# Redesigning a minibinder against a bacterial PilZ domain-containing protein

Target sequence: MVSERRKFMRFDVSLEVAVKASENAGDYFRGVTMNFSRSGLCFESPPVTFALKAPMELELKLPDNDTFIPVSGNIAWKEQFEDKCLIGLEFTEINKEAKIQILDYAYDRWVEKNRNLKSV

Starting minibinder: QVLTLVIPAEAFDPNNKETLRQILTNGRGGARIDEDDPNLVVIPLIDEDGDPVELLVPRKKAARLVDAFRLEVTRDGDTYTVRFVPAPQ

A model of the two together, with the target as the first chain:
């Protein structure tokens, strides 16, 4: 048996999220990512009820461009608070080039954050 | 957070940072080119709690770790331990 300790670093990055409301196909609510990794992301949403392991479809927006990136995934975990919900999502479908763009952006932000404290 | 890289001593010259840049860019010394995307490199690191974590980054930008962070290098037998220390807050 192989001891599997391969956990990908999650980058703390805030990307705009638009999530399709499950009961009304035309309705969206907005959220923001807390982090992003190779295999998933965590985002903050309004306090709504999500079933664990339910499939979810959302759109991500990079701050530097107007392109929305469609993402599909399964809810891996959730944490409910009085005024918000944190959702952990494991990807099932994300365009490969788009994922690289997000990782590239997140890495740039992470390196810059750790390199210098320029205006704190 | 300080992240630590352990490199075989025969792979790394601590007096020449270019060797570390090449290790990270080319997927050597424990780092590897991502199996799903050759434009990405996977760098196996150890976090401050001693737990393994893998950093997935664009291959052409991997060397930024070497240039952006302060490096603290120690030798332990057949390996070098390279700590990537962030700038002071």
């Amino acid at each position: 048996m192989v001891s599997e300790r391969r956990k990908f670093m999650r980058f703390d990055v805030s990307l705009e999220v638009a999530v399709k409301a499950s009961e009304n196909a035309g309705d969206y609510f907005r959220g923001v990512t807390m982090n992003f990794s190779r295999s998933g992301l965590c985002f903050e949403s309004p306090p709504v009820t999500f079933a664990l392991k339910a499939p979810m479809e959302l759109e991500l927006k990079l701050p530097d461009n107007d392109t929305f990136i469609p993402v599909s995934g399964n809810i891996a975990w959730k944490e409910q608070f009085e005024d918000k919900c944190l959702i952990g999502l494991e990807f099932t479908e994300i365009n490969k080039e788009a994922k690289i763009q997000i990782l590239d952006y997140a890495y740039d932000r992470w390196v810059e954050k750790n390199r210098n404290l320029k205006s704190v | 957070q300080v992240l630590t890289l352990v490199i075989p001593a025969e792979a790394f010259d601590p007096n020449n940072k270019e060797t570390l840049r090449q290790i990270l860019t080319n997927g050597r010394g424990g780092a590897r080119i991502d199996e799903d995307d050759p434009n990405l490199v996977v760098i196996p690191l150890i976090d401050e709690d001693g737990d393994p974590v893998e950093l997935l980054v664009p291959r052409k930008k991997a060397a930024r770790l070497v240039d952006a962070f302060r490096l603290e290098v120690t030798r332990d037998g057949d390996t070098y331990t390279v700590r990537f220390v962030p700038a002071p807050q």

All structures and binding outcomes here are computed predictions, with no measured affinities behind them.

## Mutant 1

Once Glu54→Ser + Ala62→Gly is introduced, the binder is predicted to be neither tighter nor weaker than the starting design, which remains the running best. On the binder's third strand, Ser54 gives up contact with target Arg6 but keeps the backbone hydrogen bonds to target Lys7 and Met9, which need no particular side chain. Helical position 62 only grazes target Tyr107 either way.

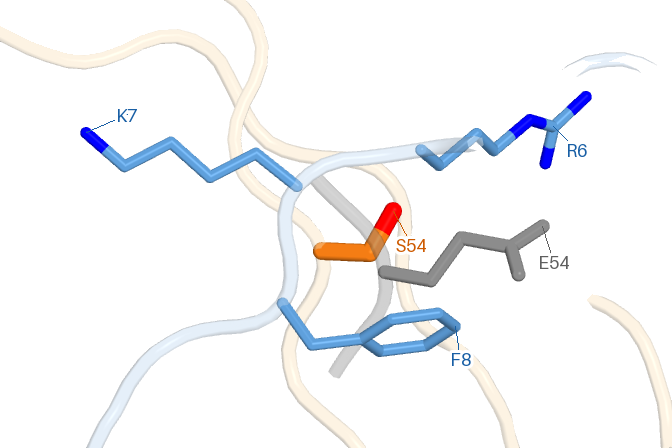
Glu54→Ser beside target Arg6, Lys7 and Phe8, with the old side chain gray, the new one orange and target residues blue. The close-ups each come from a single predicted structure, whose polar contacts are dashed; only those that persist from model to model count as bonds in the text.

## Mutant 2

The predicted change in binding for Glu54→Leu + Pro58→Val is a large decrease. Glu54 paired with the target's backbone and Pro58 rested against target Asp104, but the mutant cannot be placed reliably. Either change may unsettle the third strand; there are no trustworthy contacts to tell us.

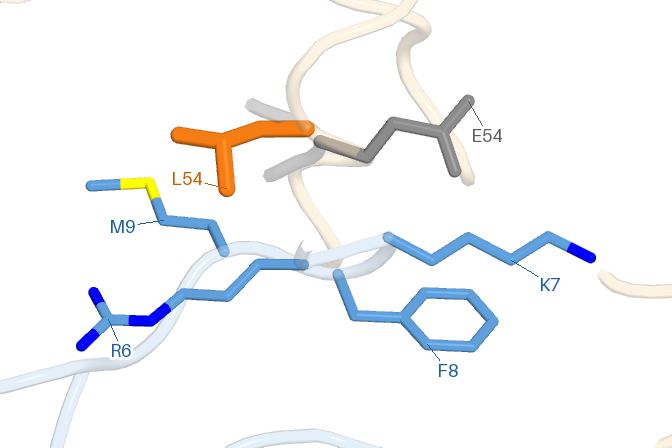
Glu54→Leu with target Arg6, Lys7, Phe8 and Met9.

## Mutant 3

With Leu40→Gln + Phe69→Tyr in the sequence, affinity is expected to be much lower. Loop residue Tyr69 keeps the phenylalanine's packing against target Trp110 and Asn114 and adds hydrogen bonds to them. On the second strand, however, Gln40 nearly loses the leucine's contact with target Ile100. A polar amide suits that greasy surface poorly, making it the likelier culprit.

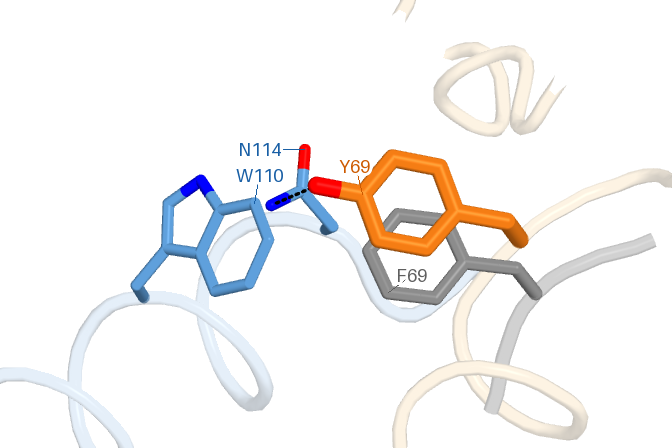
Phe69→Tyr with target Trp110 and Asn114.

## Mutant 4

Carrying Asp51→Trp + Leu56→Trp, the binder is predicted to bind like the running best. Position 51 has no lasting target contact either way. On the third strand, Trp56 stays against target Arg38 and trades Phe8 for Lys99, Ile100 and Leu103. Losses elsewhere, including binder Asp36's salt bridge to target Arg38, may cancel the broader packing.

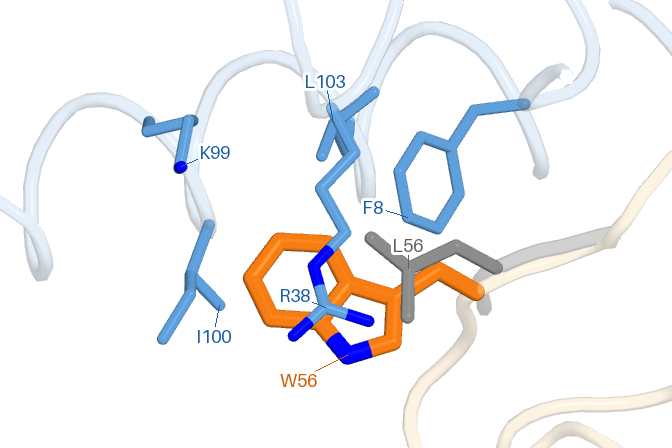
Leu56→Trp among target Phe8, Arg38, Lys99, Ile100 and Leu103.

## Mutant 5

The Asp37→Gln + Leu65→Phe variant, modelled with the target, seems no different as a binder. In the second helix, Phe65 keeps the contact with target Trp110 and adds packing and a backbone hydrogen bond to Tyr107, so a ring appears to fit. Loop residue 37 leaves target Ile100 and merely brushes Lys96.

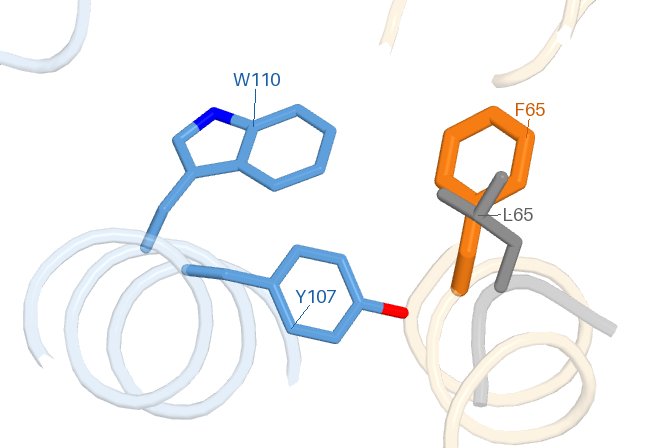
Leu65→Phe with target Tyr107 and Trp110.

## Mutant 6

The predicted outcome for Lys61→Arg + Phe69→Leu, set against the running best, is a wash. Still positive, loop residue Arg61 preserves the salt bridges to target Asp104 and Asp108. Leu69 lets go of target Trp110 but stays against Asn114, suggesting that the ring at 69 is dispensable in this setting.

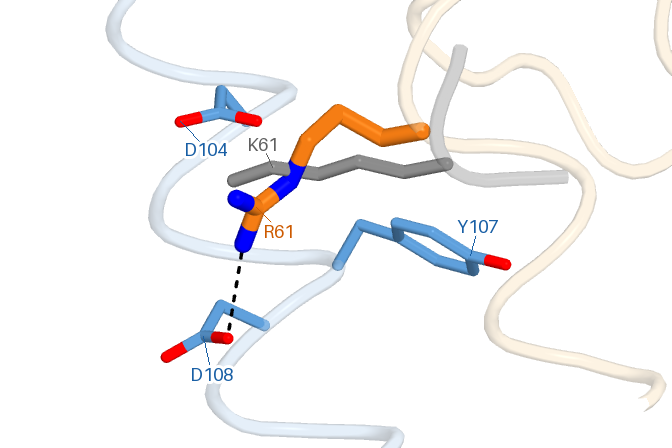
Lys61→Arg with target Asp104, Tyr107 and Asp108.

## Mutant 7

Once Leu56→Tyr + Val57→Thr is introduced, the binder becomes weaker in the prediction. Tyr56 exchanges target Phe8 for Leu103 while keeping Arg38, and Thr57 lies against target Tyr107 as valine did. Both changes bring hydroxyls to previously hydrocarbon contacts, and the cost of shielding those from water could explain the loss.

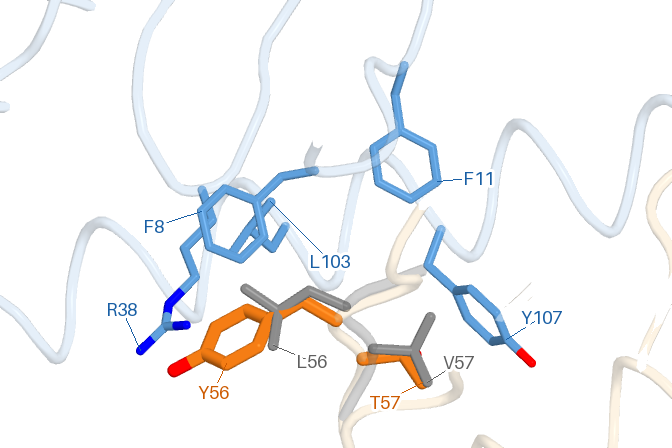
Leu56→Tyr + Val57→Thr with target Phe8, Phe11, Arg38, Leu103 and Tyr107.

## Mutant 8

For Glu54→Asp + Ala87→Glu, essentially no change in binding is predicted. Asp54 keeps the backbone pairing and gains a salt bridge to target Arg6. In the binder's tail, Glu87 loses alanine's backbone hydrogen bond to target Asn114 and only skims that region. The effects may offset each other, or both may be small.

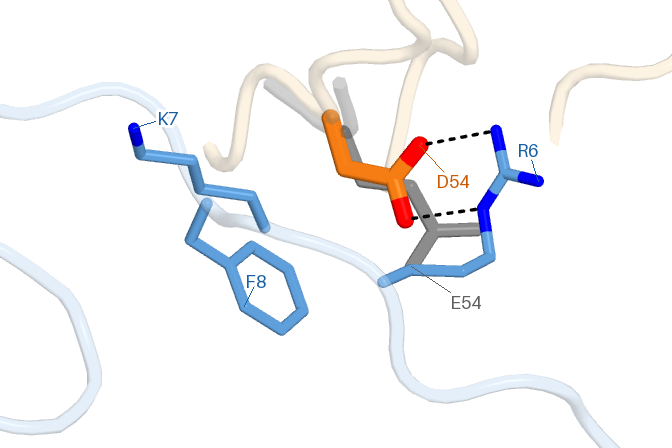
Glu54→Asp with target Arg6, Lys7 and Phe8.

## Mutant 9

With Asp36→Trp + Leu56→Phe in place, predicted affinity is lower. Loop residue Trp36 cannot form aspartate's salt bridge to target Arg38, though its backbone hydrogen-bonds to target Lys96. Phe56 meets target Phe8 and Arg38 just as leucine did. The missing charge is a tempting explanation, but mutants 4 and 5 lost that bridge without a net penalty.

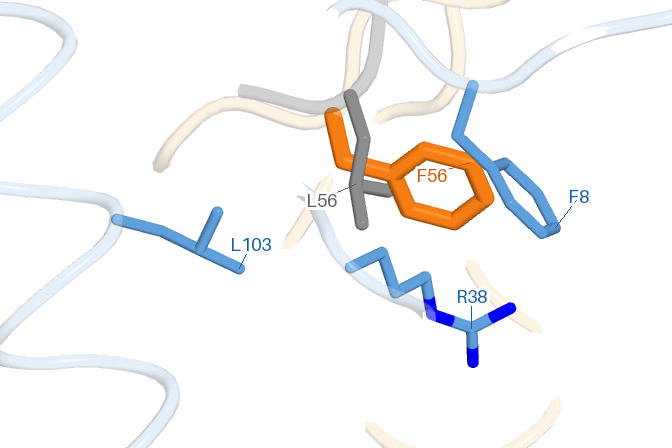
Leu56→Phe with target Phe8, Arg38 and Leu103.

## Mutant 10

Carrying Arg32→His + Leu65→Tyr, the binder is expected to bind far worse than the running best. In the loop, His32 removes a positive charge near target Arg6, which ought to help. Tyr65 meets target Tyr107 and Trp110 just as the tolerated Phe65 did. Its hydroxyl may be poorly accommodated, or Arg32 may support the binder's fold; the contacts do not explain so large a drop.

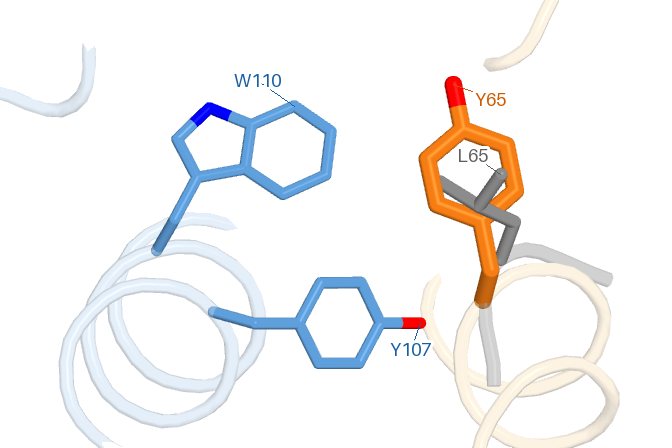
Leu65→Tyr with target Tyr107 and Trp110.

## Mutant 11

Modelled in the complex, the Asp37→Gln + Gln89→Arg variant looks neither stronger nor weaker. This time Gln37 retains the contact with target Ile100, and again the charge at 37 seems unnecessary. The binder's last residue, previously without a steady partner, makes only glancing contact with target Lys113.

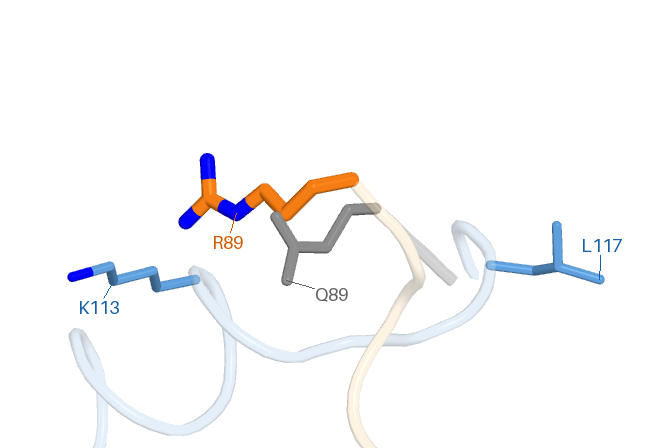
Gln89→Arg near target Lys113 and Leu117.

## Mutant 12

The computed outcome for Arg64→Gln + Phe69→Asp, relative to the running best, is a loss. In the second helix, neutral Gln64 forfeits the salt bridge to target Asp108 and most of the packing against Tyr107. Asp69 gains a salt bridge to target Arg115 but abandons Trp110 and Asn114. An exposed ion pair is probably poor compensation for all that.

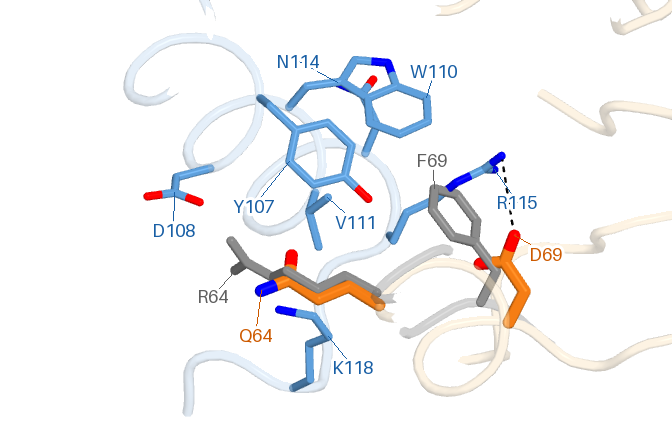
Arg64→Gln + Phe69→Asp with target Tyr107, Asp108, Trp110, Val111, Asn114, Arg115 and Lys118.

## Mutant 13

Once Asp34→Glu + Gln89→Phe is introduced, the binder is predicted to be tighter, and it becomes the running best. Loop residue Glu34 keeps the salt bridge to target Arg38, while Phe89 finds no steady partner. Elsewhere, binder Leu40 and Pro58 reach target Leu103, although binder Asp36 loses its bridge to target Arg38. A subtle reseating may help, but the changed residues' own contacts do not explain the gain.

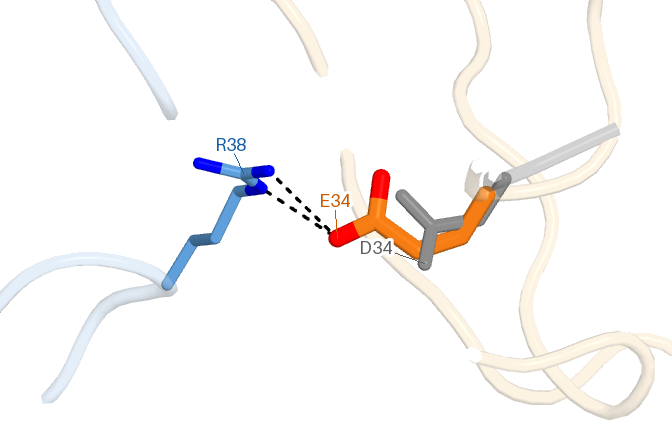
Asp34→Glu with target Arg38.

## Mutant 14

The predicted change for Arg64→Tyr + Phe89→Asp is a decrease in binding from the new running best. Tyr64 preserves packing against target Tyr107 and Val111 but cannot replace arginine's salt bridges to Asp108 and Glu112. Position 89 stays clear of the target. Together with mutant 12, this points to a need for positive charge at 64, though removing Phe89 may contribute.

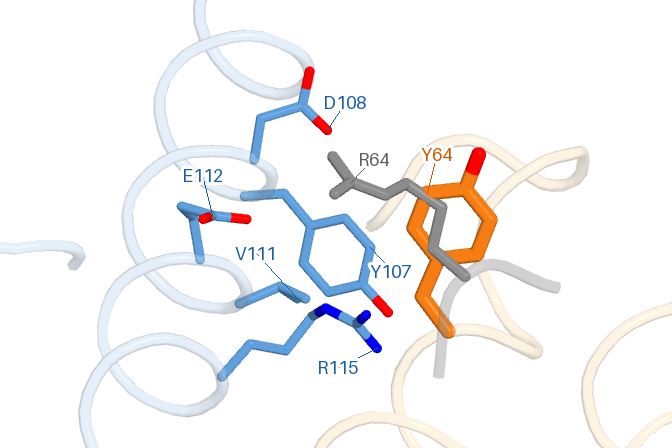
Arg64→Tyr with target Tyr107, Asp108, Val111, Glu112 and Arg115.

## Mutant 15

With Asn39→Leu + Leu40→Asp in the sequence, affinity is expected to be far lower. Loop position 39 loses only a faint contact with target Ile100. Asp40, however, largely withdraws from target Ile100 and Leu103, which leucine covered. As in mutant 3, a polar group facing this hydrophobic patch is the likely problem.

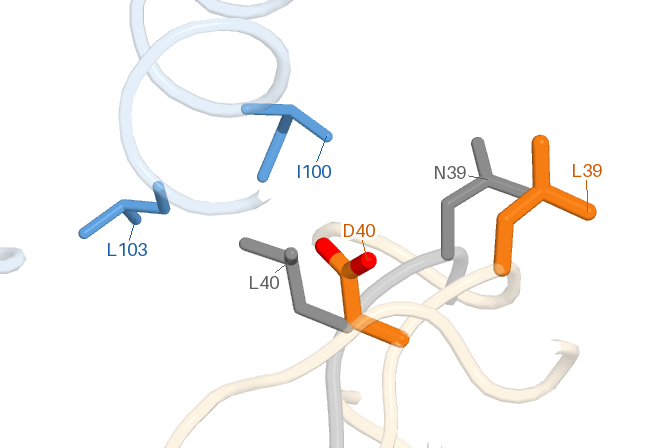
Leu40→Asp + Asn39→Leu with target Ile100 and Leu103.

## Mutant 16

Carrying Glu34→Asp + Leu56→Ala, the binder is predicted to bind better than the running best, and takes its place. The restored Asp34 still pairs with target Arg38, and binder Asp36 regains its bridge there. Ala56 gives up target Leu103 but still touches Phe8 and Arg38. A small side chain may let the neighboring acidic loop settle, though the changes are not separated and the tolerated Trp56 rules out a simple size trend.

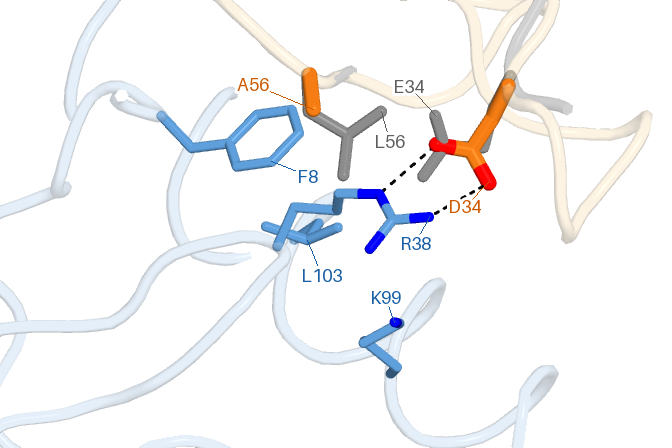
Leu56→Ala + Glu34→Asp with target Phe8, Arg38, Lys99 and Leu103.

## The final design

Mutant 16 is the best overall, with a confidently modelled interface and much better predicted binding than the start. With position 34 back to aspartate, it carries only Leu56→Ala + Gln89→Phe.

Final sequence: QVLTLVIPAEAFDPNNKETLRQILTNGRGGARIDEDDPNLVVIPLIDEDGDPVELAVPRKKAARLVDAFRLEVTRDGDTYTVRFVPAPF

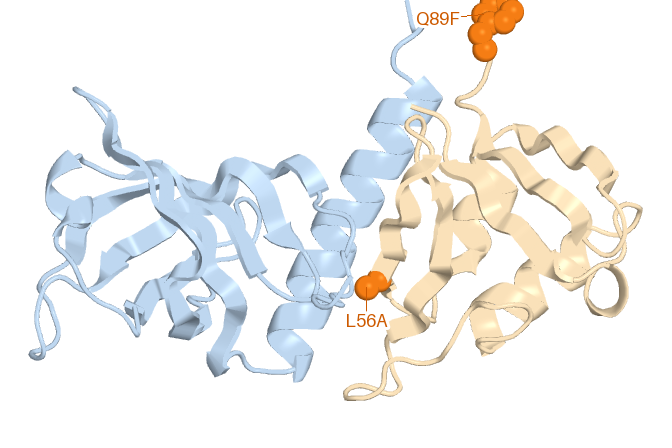
The final complex, with the target pale blue, the binder pale orange and side chains that differ from the start as orange spheres.

## What this target wants

The predictions favor a binder whose third strand pairs with the backbone of target Lys7 and Met9. Glutamate, aspartate or serine serves at binder position 54, while Leu54 combined with Val58 is best avoided. At 56, alanine appears in the best design, and aromatic rings bring no gain.

Hydrophobic coverage seems central: binder Leu40 against target Ile100 and Leu103, binder Leu55 against target Met9 and Phe11, and binder Val57, Leu65 and Phe69 along target Tyr107 and Trp110. Phe65 and Leu69 are tolerated, but every mutant putting a polar or hydroxyl-bearing side chain at 40, 57, 65 or 69 is predicted to bind worse.

The models also favor positive residues at binder positions 61 and 64, facing target Asp104, Asp108 and Glu112, and acidic ones at 34 and 36, facing target Arg38. Because changes always come in pairs, each of these preferences is an inference from the pattern.